# Mutating a minibinder against a Brevundimonas protein

The target is a phage ABA sandwich domain-containing protein from Brevundimonas.

Target sequence: MADMQELIARLEAAEVGSRELDAVVWAATNGYELVRFDGAGWLYKMHAEDIQRHERTGFIPGFSQSIDAALALADRIIPGWWIELRRYSDGWYVKVAPHSSKEADALQGFQKPAAIALCIAILKAKAQGDER

Starting binder: MERIKNVLPFTLKLRPDGSLTVKVIYRDDDKIKEAEYEIDDFEIYELGDGDELLVVFRGDEPIEIEYSSKYKER

The predicted pose of the binder on its target:
Amino acid sequence: MADMQELIARLEAAEVGSRELDAVVWAATNGYELVRFDGAGWLYKMHAEDIQRHERTGFIPGFSQSIDAALALADRIIPGWWIELRRYSDGWYVKVAPHSSKEADALQGFQKPAAIALCIAILKAKAQGDER
Amino acid sequence: MERIKNVLPFTLKLRPDGSLTVKVIYRDDDKIKEAEYEIDDFEIYELGDGDELLVVFRGDEPIEIEYSSKYKER
Repeated sequence: MADMQELIARLEAAEVGSRELDAVVWAATNGYELVRFDGAGWLYKMHAEDIQRHERTGFIPGFSQSIDAALALADRIIPGWWIELRRYSDGWYVKVAPHSSKEADALQGFQKPAAIALCIAILKAKAQGDER
Repeated sequence: MERIKNVLPFTLKLRPDGSLTVKVIYRDDDKIKEAEYEIDDFEIYELGDGDELLVVFRGDEPIEIEYSSKYKER
């Protein structure tokens, strides 16, 4: 929970996407702990219990840099939810909600890049689902 | 190909059944107008540090939206 809120705040402050943001979103949505970032790959821990394993991945989707990648993330994290992207002069407002939910119940993200705004909404949805 | 200028807010909505709609609100001759289209796909091109967008919609009728933050509030 605290890690997810911190990530959301980072995205809300980030006006430009980056591979670092992509890796943090990727780790958070998979339940991994990010260990190291070297610009071309990532070391991460898949298990928190008793054995730390570090896997490097040379490719992480551009969640904060590509609306297509962020939409694919949405399909995995919030399957079947509706998504609304609205462009205003200062950036993108993105709303997501379960299939039958009212707009007033939608979770919302805002940022200048559409991909980041969508990532924010997705992470809020994941954080809410983790509360059970 | 139709290009809509003086776009105010616009909305892209993706529904669970895979359908896409776009709603455009724009100023034409000092009147606020609204148009809504069913589309198959879209691409967004950011220009001028994000101050300008070109959004291309694919469907039965190709449509382009030209958006600039410099023309808001008219």

Nothing here is measured in a lab: the structures are predicted, and each outcome rests on a computed interface score.

## Round 1

What happens with glutamine in place of Pro9, asparagine in place of Phe10 and glutamate in place of Thr11, along the binder's second strand?

Result: The variant ranks about level with the start, which stays the running best. The start has no reliable placement on the target. Here, Asn10 forms a backbone hydrogen bond with target Arg87, and Gln9 touches target Arg86. Glu11 makes a salt bridge to that same Arg86 but lies near the target's negative Glu84, so attraction and repulsion may offset each other.

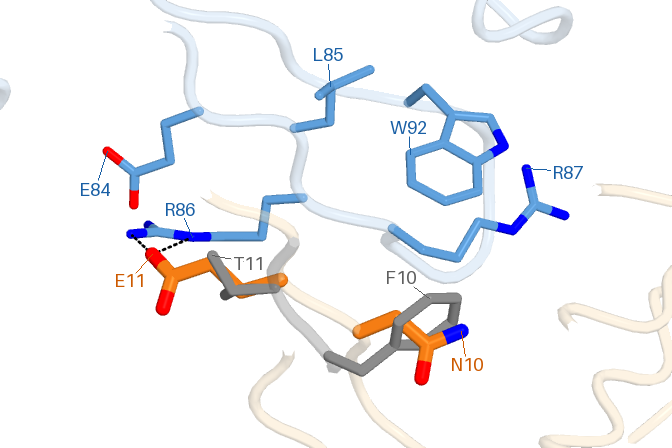
Asparagine in place of Phe10 and glutamate in place of Thr11 near target Glu84, Arg86 and Arg87, with old side chains gray, new ones orange and target residues blue. These views use one predicted model apiece and draw its polar contacts as dashes; the description keeps to bonds found in a majority of the models.

## Round 2

How does the binder fare with valine in place of Leu53 (sixth strand), isoleucine in place of Tyr67 (seventh strand) and alanine in place of Lys72 (helix)?

Result: It ranks worse than the start, and the mutations are dropped. Neither design is placed with confidence, so contacts cannot explain the difference.

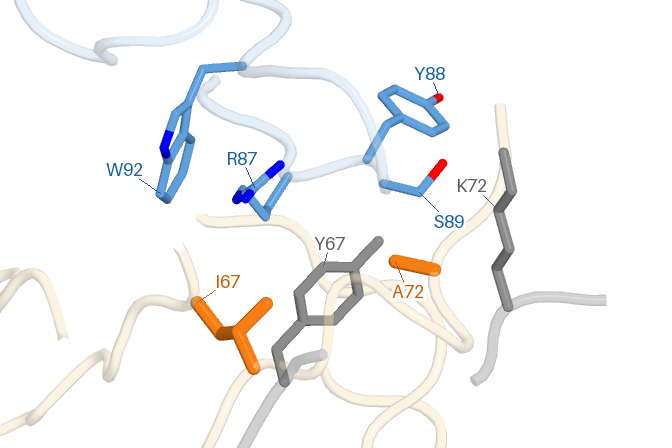
Isoleucine in place of Tyr67 and alanine in place of Lys72, with target Arg87, Tyr88, Ser89 and Trp92.

## Round 3

What if the binder instead takes methionine in place of Leu53, aspartate in place of Tyr67 and arginine in place of Lys72?

Result: This set is also inferior by the score, and the start stands. The binder's position remains uncertain, leaving no contacts to interpret.

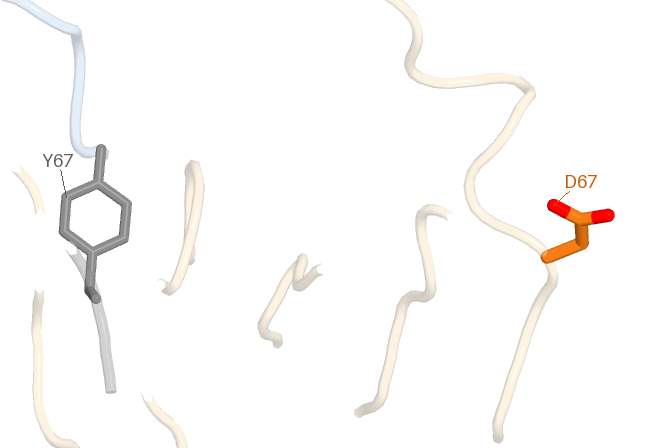
Aspartate in place of Tyr67, with the old binder laid onto the new pose.

## Round 4

What comes of leucine in place of Ile44, on the binder's fifth strand, together with phenylalanine in place of Tyr67?

Result: The design ranks far better and becomes the running best. A definite interface emerges, with Leu44 against target Trp92 and Phe67 against target Arg87, Tyr88 and Ser89. Leucine branches farther from the backbone than isoleucine, and phenylalanine lacks tyrosine's hydroxyl. Either could ease the fit against this partly aromatic surface, but their effects cannot be separated.

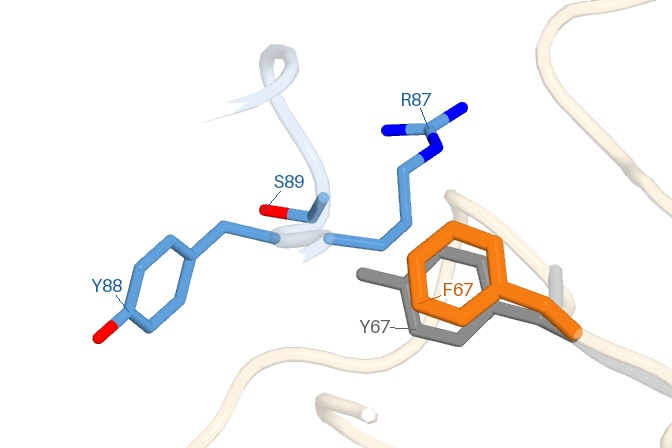
Phenylalanine in place of Tyr67 beside target Arg87, Tyr88 and Ser89.

## Round 5

How does the binder respond to threonine in place of Lys13 and glutamate in place of Arg15, both on its second strand?

Result: It is far inferior by the score, so neither is kept. Lys13 rests on target Trp82 in the running best and Arg15 grazes it, whereas the variant has no dependable pose. The shift toward negative charge near target Glu84 may contribute, though neither mutation is tested alone.

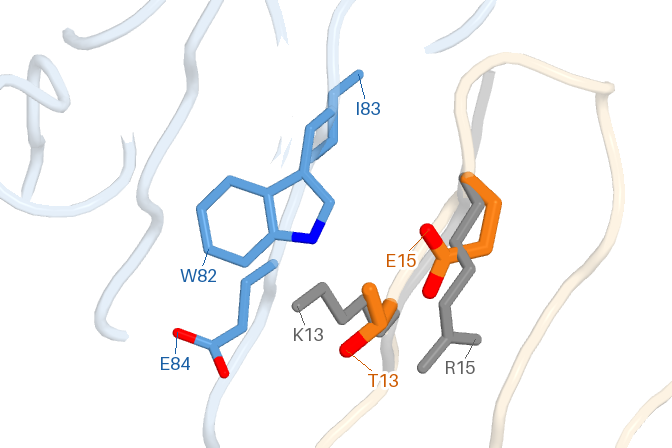
Threonine in place of Lys13 and glutamate in place of Arg15, with target Trp82, Ile83 and Glu84.

## Round 6

What about alanine in place of Leu8 and isoleucine in place of Leu12 on that binder strand, plus valine in place of Pro62 in a loop?

Result: The trio ranks far worse and is discarded. Beforehand, Leu8 brushes target Arg87, Leu12 meets target Leu85 through packing and a backbone hydrogen bond, and Pro62 has no consistent partner. Afterward the binder cannot be placed reliably, and the contacts do not reveal which mutation is responsible.

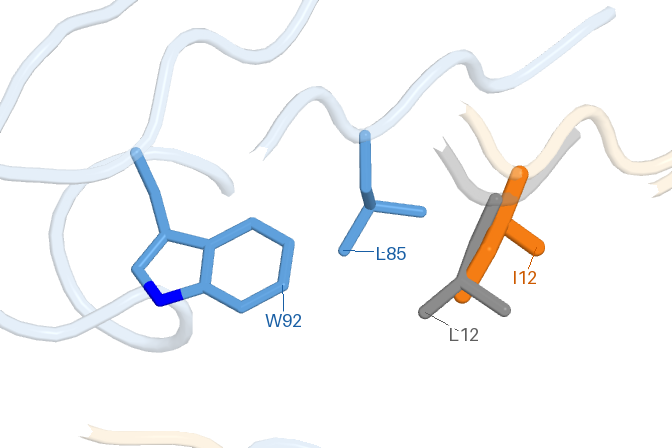
Isoleucine in place of Leu12, with target Leu85 and Trp92.

## Round 7

What does isoleucine in place of Leu12 do alongside alanine in place of Glu52, on the binder's sixth strand?

Result: The ranking is essentially unchanged, and the round 4 design remains the running best. Ile12 preserves leucine's contacts with target Leu85. Ala52 gives up a salt bridge to target Arg87 and a hydrogen bond to target Trp92. Binder Glu46 may compensate, gaining hydrogen bonds to that tryptophan and to the backbone of target Ala114.

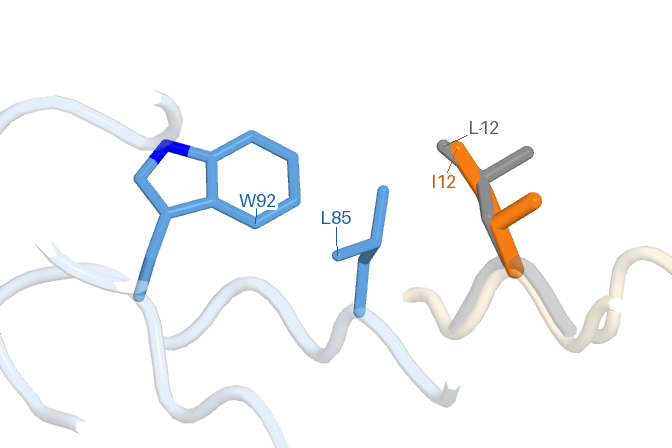
Isoleucine in place of Leu12 next to target Leu85 and Trp92.

## Round 8

What if the binder's second strand carries alanine in place of Pro9, isoleucine in place of Leu12 and threonine in place of Lys13?

Result: By the score this is far superior, and all three join the running best. Ala9 lies against target Tyr88, as proline does. Ile12 keeps the backbone bond to target Leu85 but loses the packing, and Thr13 trades contact with target Trp82 for a light touch on target Ile83 and Glu84.

These contacts do not explain the gain. Strand geometry might, since proline often disrupts strands, while isoleucine and threonine favor them.

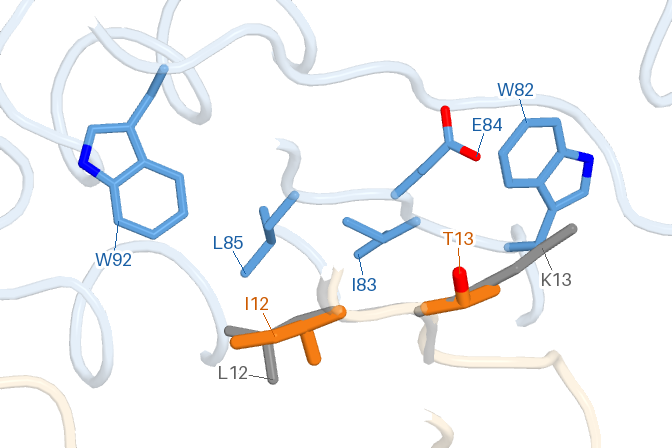
Isoleucine in place of Leu12 and threonine in place of Lys13, with target Trp82 through Leu85 and Trp92.

## Round 9

What follows from glutamate in place of Pro16 and alanine in place of Gly50, both in binder loops, with lysine in place of Leu44?

Result: The variant ranks far worse and is set aside. Glu16 hydrogen bonds to target His99 and Ser100 but loses proline's contacts with target Gly80 and Trp82. Lys44 leaves target Ile67 and Trp92 and only skims target Asp68, while Ala50 lacks glycine's backbone bond to target Arg87. Putting a charge at a hydrophobic contact is one plausible cost.

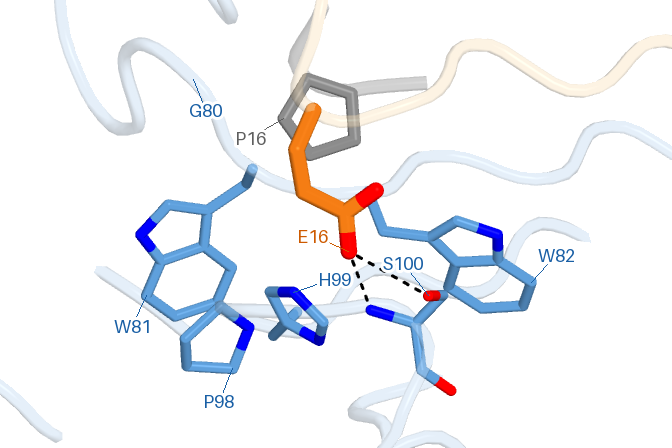
Glutamate in place of Pro16 among target Gly80, Trp82, His99 and Ser100.

## Round 10

Where does the binder rank with tyrosine in place of Phe10, valine in place of Ile12 and glutamine in place of Pro16?

Result: It ranks worse, so the round 8 design stays. Tyr10 and Val12 reproduce their predecessors' contacts. Gln16 still touches target His99 but no longer reaches target Gly80 or Trp82. Proline's compact ring may suit that patch better, although the added hydroxyl or the smaller valine could also matter.

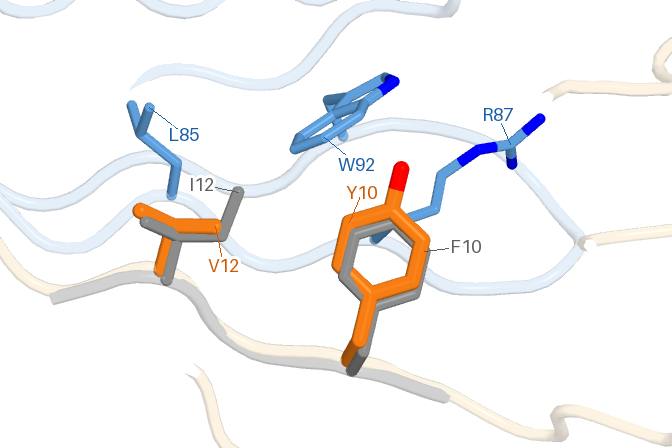
Tyrosine in place of Phe10 and valine in place of Ile12, with target Leu85, Arg87 and Trp92.

## Round 11

What is the effect of leucine in place of Glu46, on the binder's fifth strand, and glutamate in place of Gly50?

Result: The pair is far inferior by the score and goes no further. Leucine's side chain cannot make Glu46's hydrogen bonds to target Trp92 and Ala114, and Glu50 loses the backbone bond to target Arg87. Those polar links probably matter. Elsewhere, binder Arg15 settles onto target Trp82, while binder Pro16 leaves target His99.

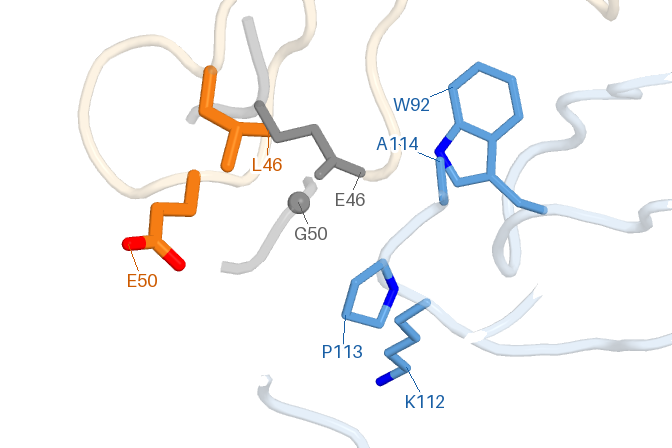
Leucine in place of Glu46 and glutamate in place of Gly50, with target Trp92, Lys112, Pro113 and Ala114.

## Round 12

How do leucine in place of Thr11, leucine in place of Arg15 and tryptophan in place of Leu44 affect the binder?

Result: Together they rank far worse, and none is retained. In the running best, Thr11 sits against target Glu84 and Arg86, Arg15 grazes target Trp82, and Leu44 meets target Ile67 and Trp92. The variant has no trustworthy placement. Leu11 may be a poor neighbor for charged residues, or Trp44 may be too bulky.

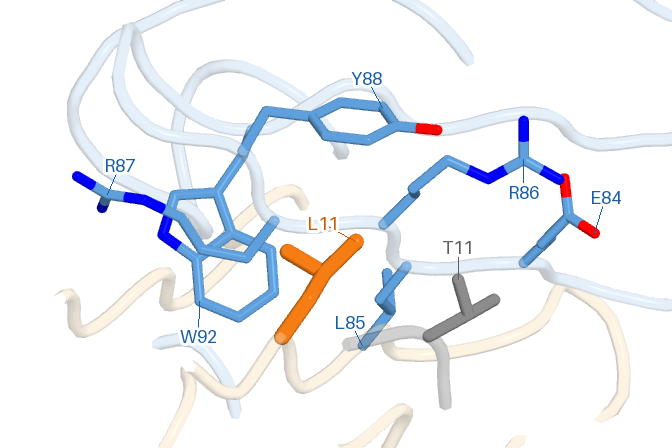
Leucine in place of Thr11 near target Glu84 and Arg86, with the variant laid onto the earlier design's pose.

## Round 13

What changes with glutamate in place of Phe10 and arginine in place of Lys72 in the binder?

Result: The design ranks far worse, leaving the running best intact. Glu10 keeps its backbone bond and packing with target Arg87 but loses target Trp92. Binder Ile12 picks up target Leu85 and Trp92, while binder Ala9 and Thr11 lose target Tyr88 and Arg86, respectively. Neither side chain at position 72 engages the target steadily, so the missing aromatic ring is the likelier cause.

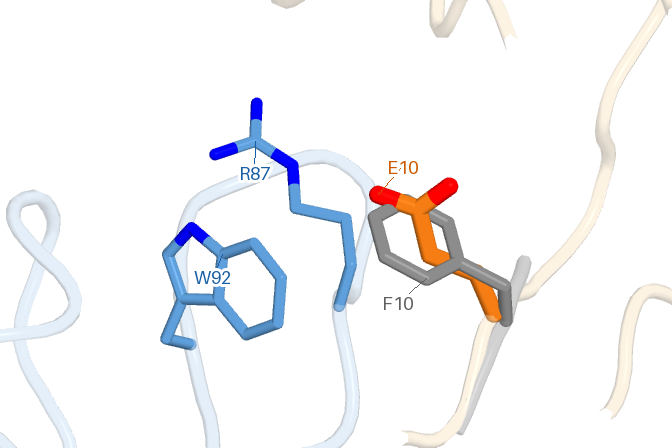
Glutamate in place of Phe10 beside target Arg87 and Trp92.

## Round 14

What happens when the binder has lysine in place of Leu53 and proline in place of Phe67?

Result: The score judges it far inferior, and both are dropped. Leu53's packing against target Arg87 and Trp92 disappears, as does Phe67's against target Arg87, Tyr88 and Ser89. Lysine may repel the arginine, and proline may distort its strand. New contacts from binder Ile12 to target Leu85, and binder Tyr71 to target Arg87 and Tyr88, apparently cannot compensate.

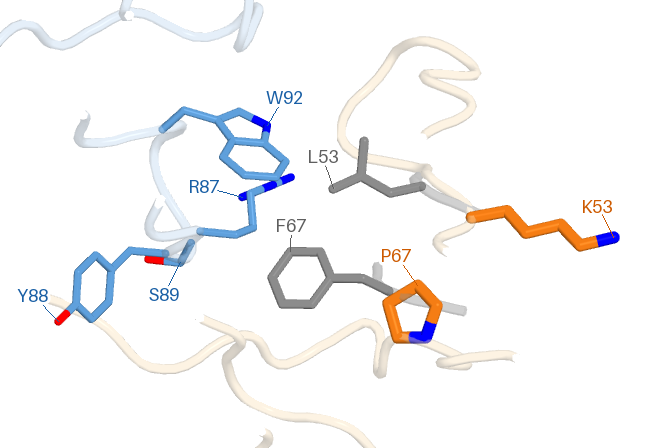
Proline in place of Phe67 and lysine in place of Leu53, with target Arg87, Tyr88, Ser89 and Trp92.

## Round 15

What about proline in place of Gly48 and aspartate in place of Glu61, both in binder loops?

Result: This variant ranks better and becomes the running best. Unlike glycine, Pro48 lightly touches target Glu15, Val16, Gly17 and Pro113, while position 61 still makes no steady contact. Binder Glu46 gains a salt bridge to target Arg87, and binder Leu14 and Arg15 now rest on target Leu85 and Trp82, respectively, though binder Pro16 loses target His99. A stiffer loop might help position Glu46, but Asp61 could contribute too.

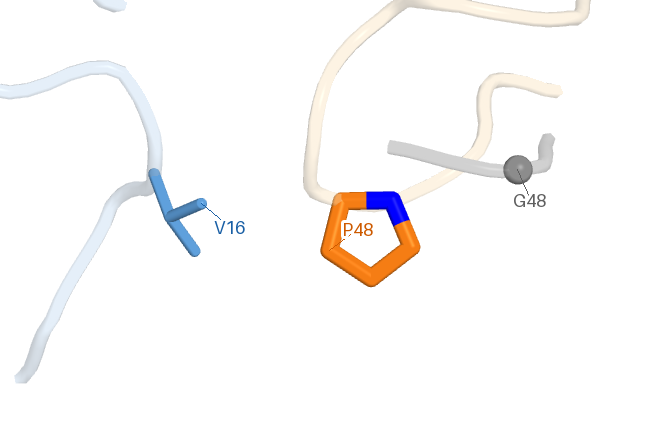
Proline in place of Gly48 near target Val16, with the old binder laid onto the new pose.

## Round 16

How does the binder do with glutamate in place of Arg15 and, in its helix, proline in place of Ser69?

Result: It is inferior by the score, and neither mutation is kept. Glu15 only brushes target Trp82 and Ser100, and Pro69 loses serine's hydrogen bond to the backbone of target Ser89. Either could hurt: arginine generally suits a tryptophan ring better than glutamate, and proline cannot donate hydrogen bonds. Binder Thr11 gains a hydrogen bond to target Arg86, but binder Leu14 and Pro16 lose target Leu85 and Gly80, respectively.

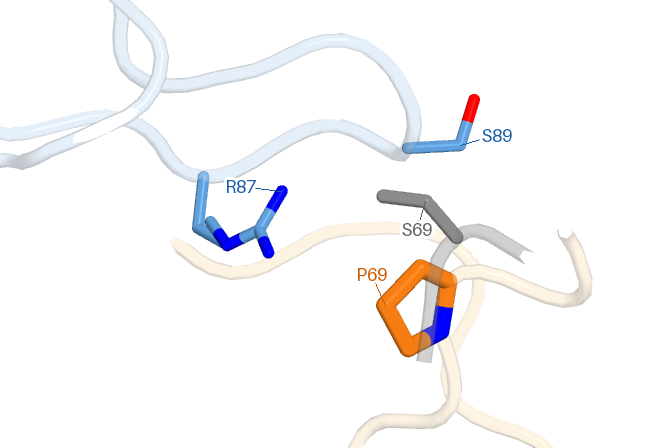
Proline in place of Ser69 beside target Arg87 and Ser89.

## The overall best

The round 15 design ranks far better than the start and has a confidently predicted interface. It carries Leu44 and Phe67 from round 4, Ala9, Ile12 and Thr13 from round 8, and Pro48 and Asp61 from round 15.

Final binder: MERIKNVLAFTITLRPDGSLTVKVIYRDDDKIKEAEYEIDDFELYELPDGDELLVVFRGDDPIEIEFSSKYKER

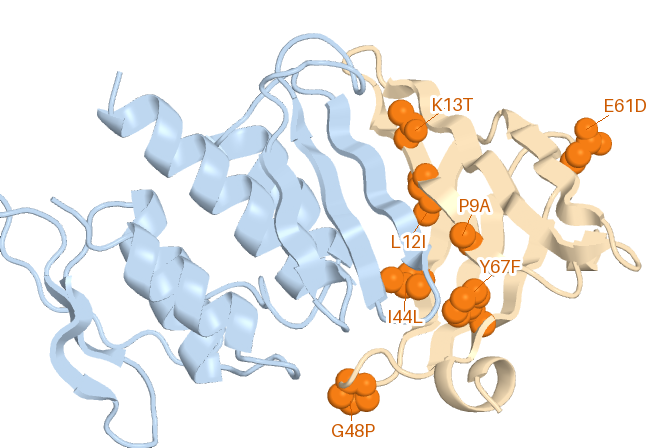
The final complex, with the target pale blue, the binder pale orange and side chains that differ from the start as orange spheres.

## What this target wants

The predictions favor a strand that pairs with the target's own: binder Phe10, Ile12 and Leu14 form backbone hydrogen bonds with target Arg87, Leu85 and Ile83, respectively. Strand-friendly side chains appear to suit this stretch, with a small polar one at binder position 11, facing target Glu84 and Arg86.

They also favor hydrophobic cover around target Arg87 and Trp92, from binder phenylalanines at 10 and 67 and leucines at 44 and 53. Binder Leu14 and Phe42 cover target Leu71, while binder Thr13, Arg15 and Pro16 gather at target Trp82.

The modelled polar anchors are binder Glu46 to target Arg87, Trp92 and Ala114, binder Gly50's backbone to target Arg87, binder Asp51 to target Lys112, and binder Ser69 to target Ser89. Proline in the loop at binder position 48 may support the nearby links.

Because every round combines mutations, single-position lessons remain inferences. Still, the predictions disfavor designs that put charge at binder positions 10, 44 or 53, introduce proline at 67 or 69, or replace the binder's Arg15, Pro16, Glu46 or Gly50.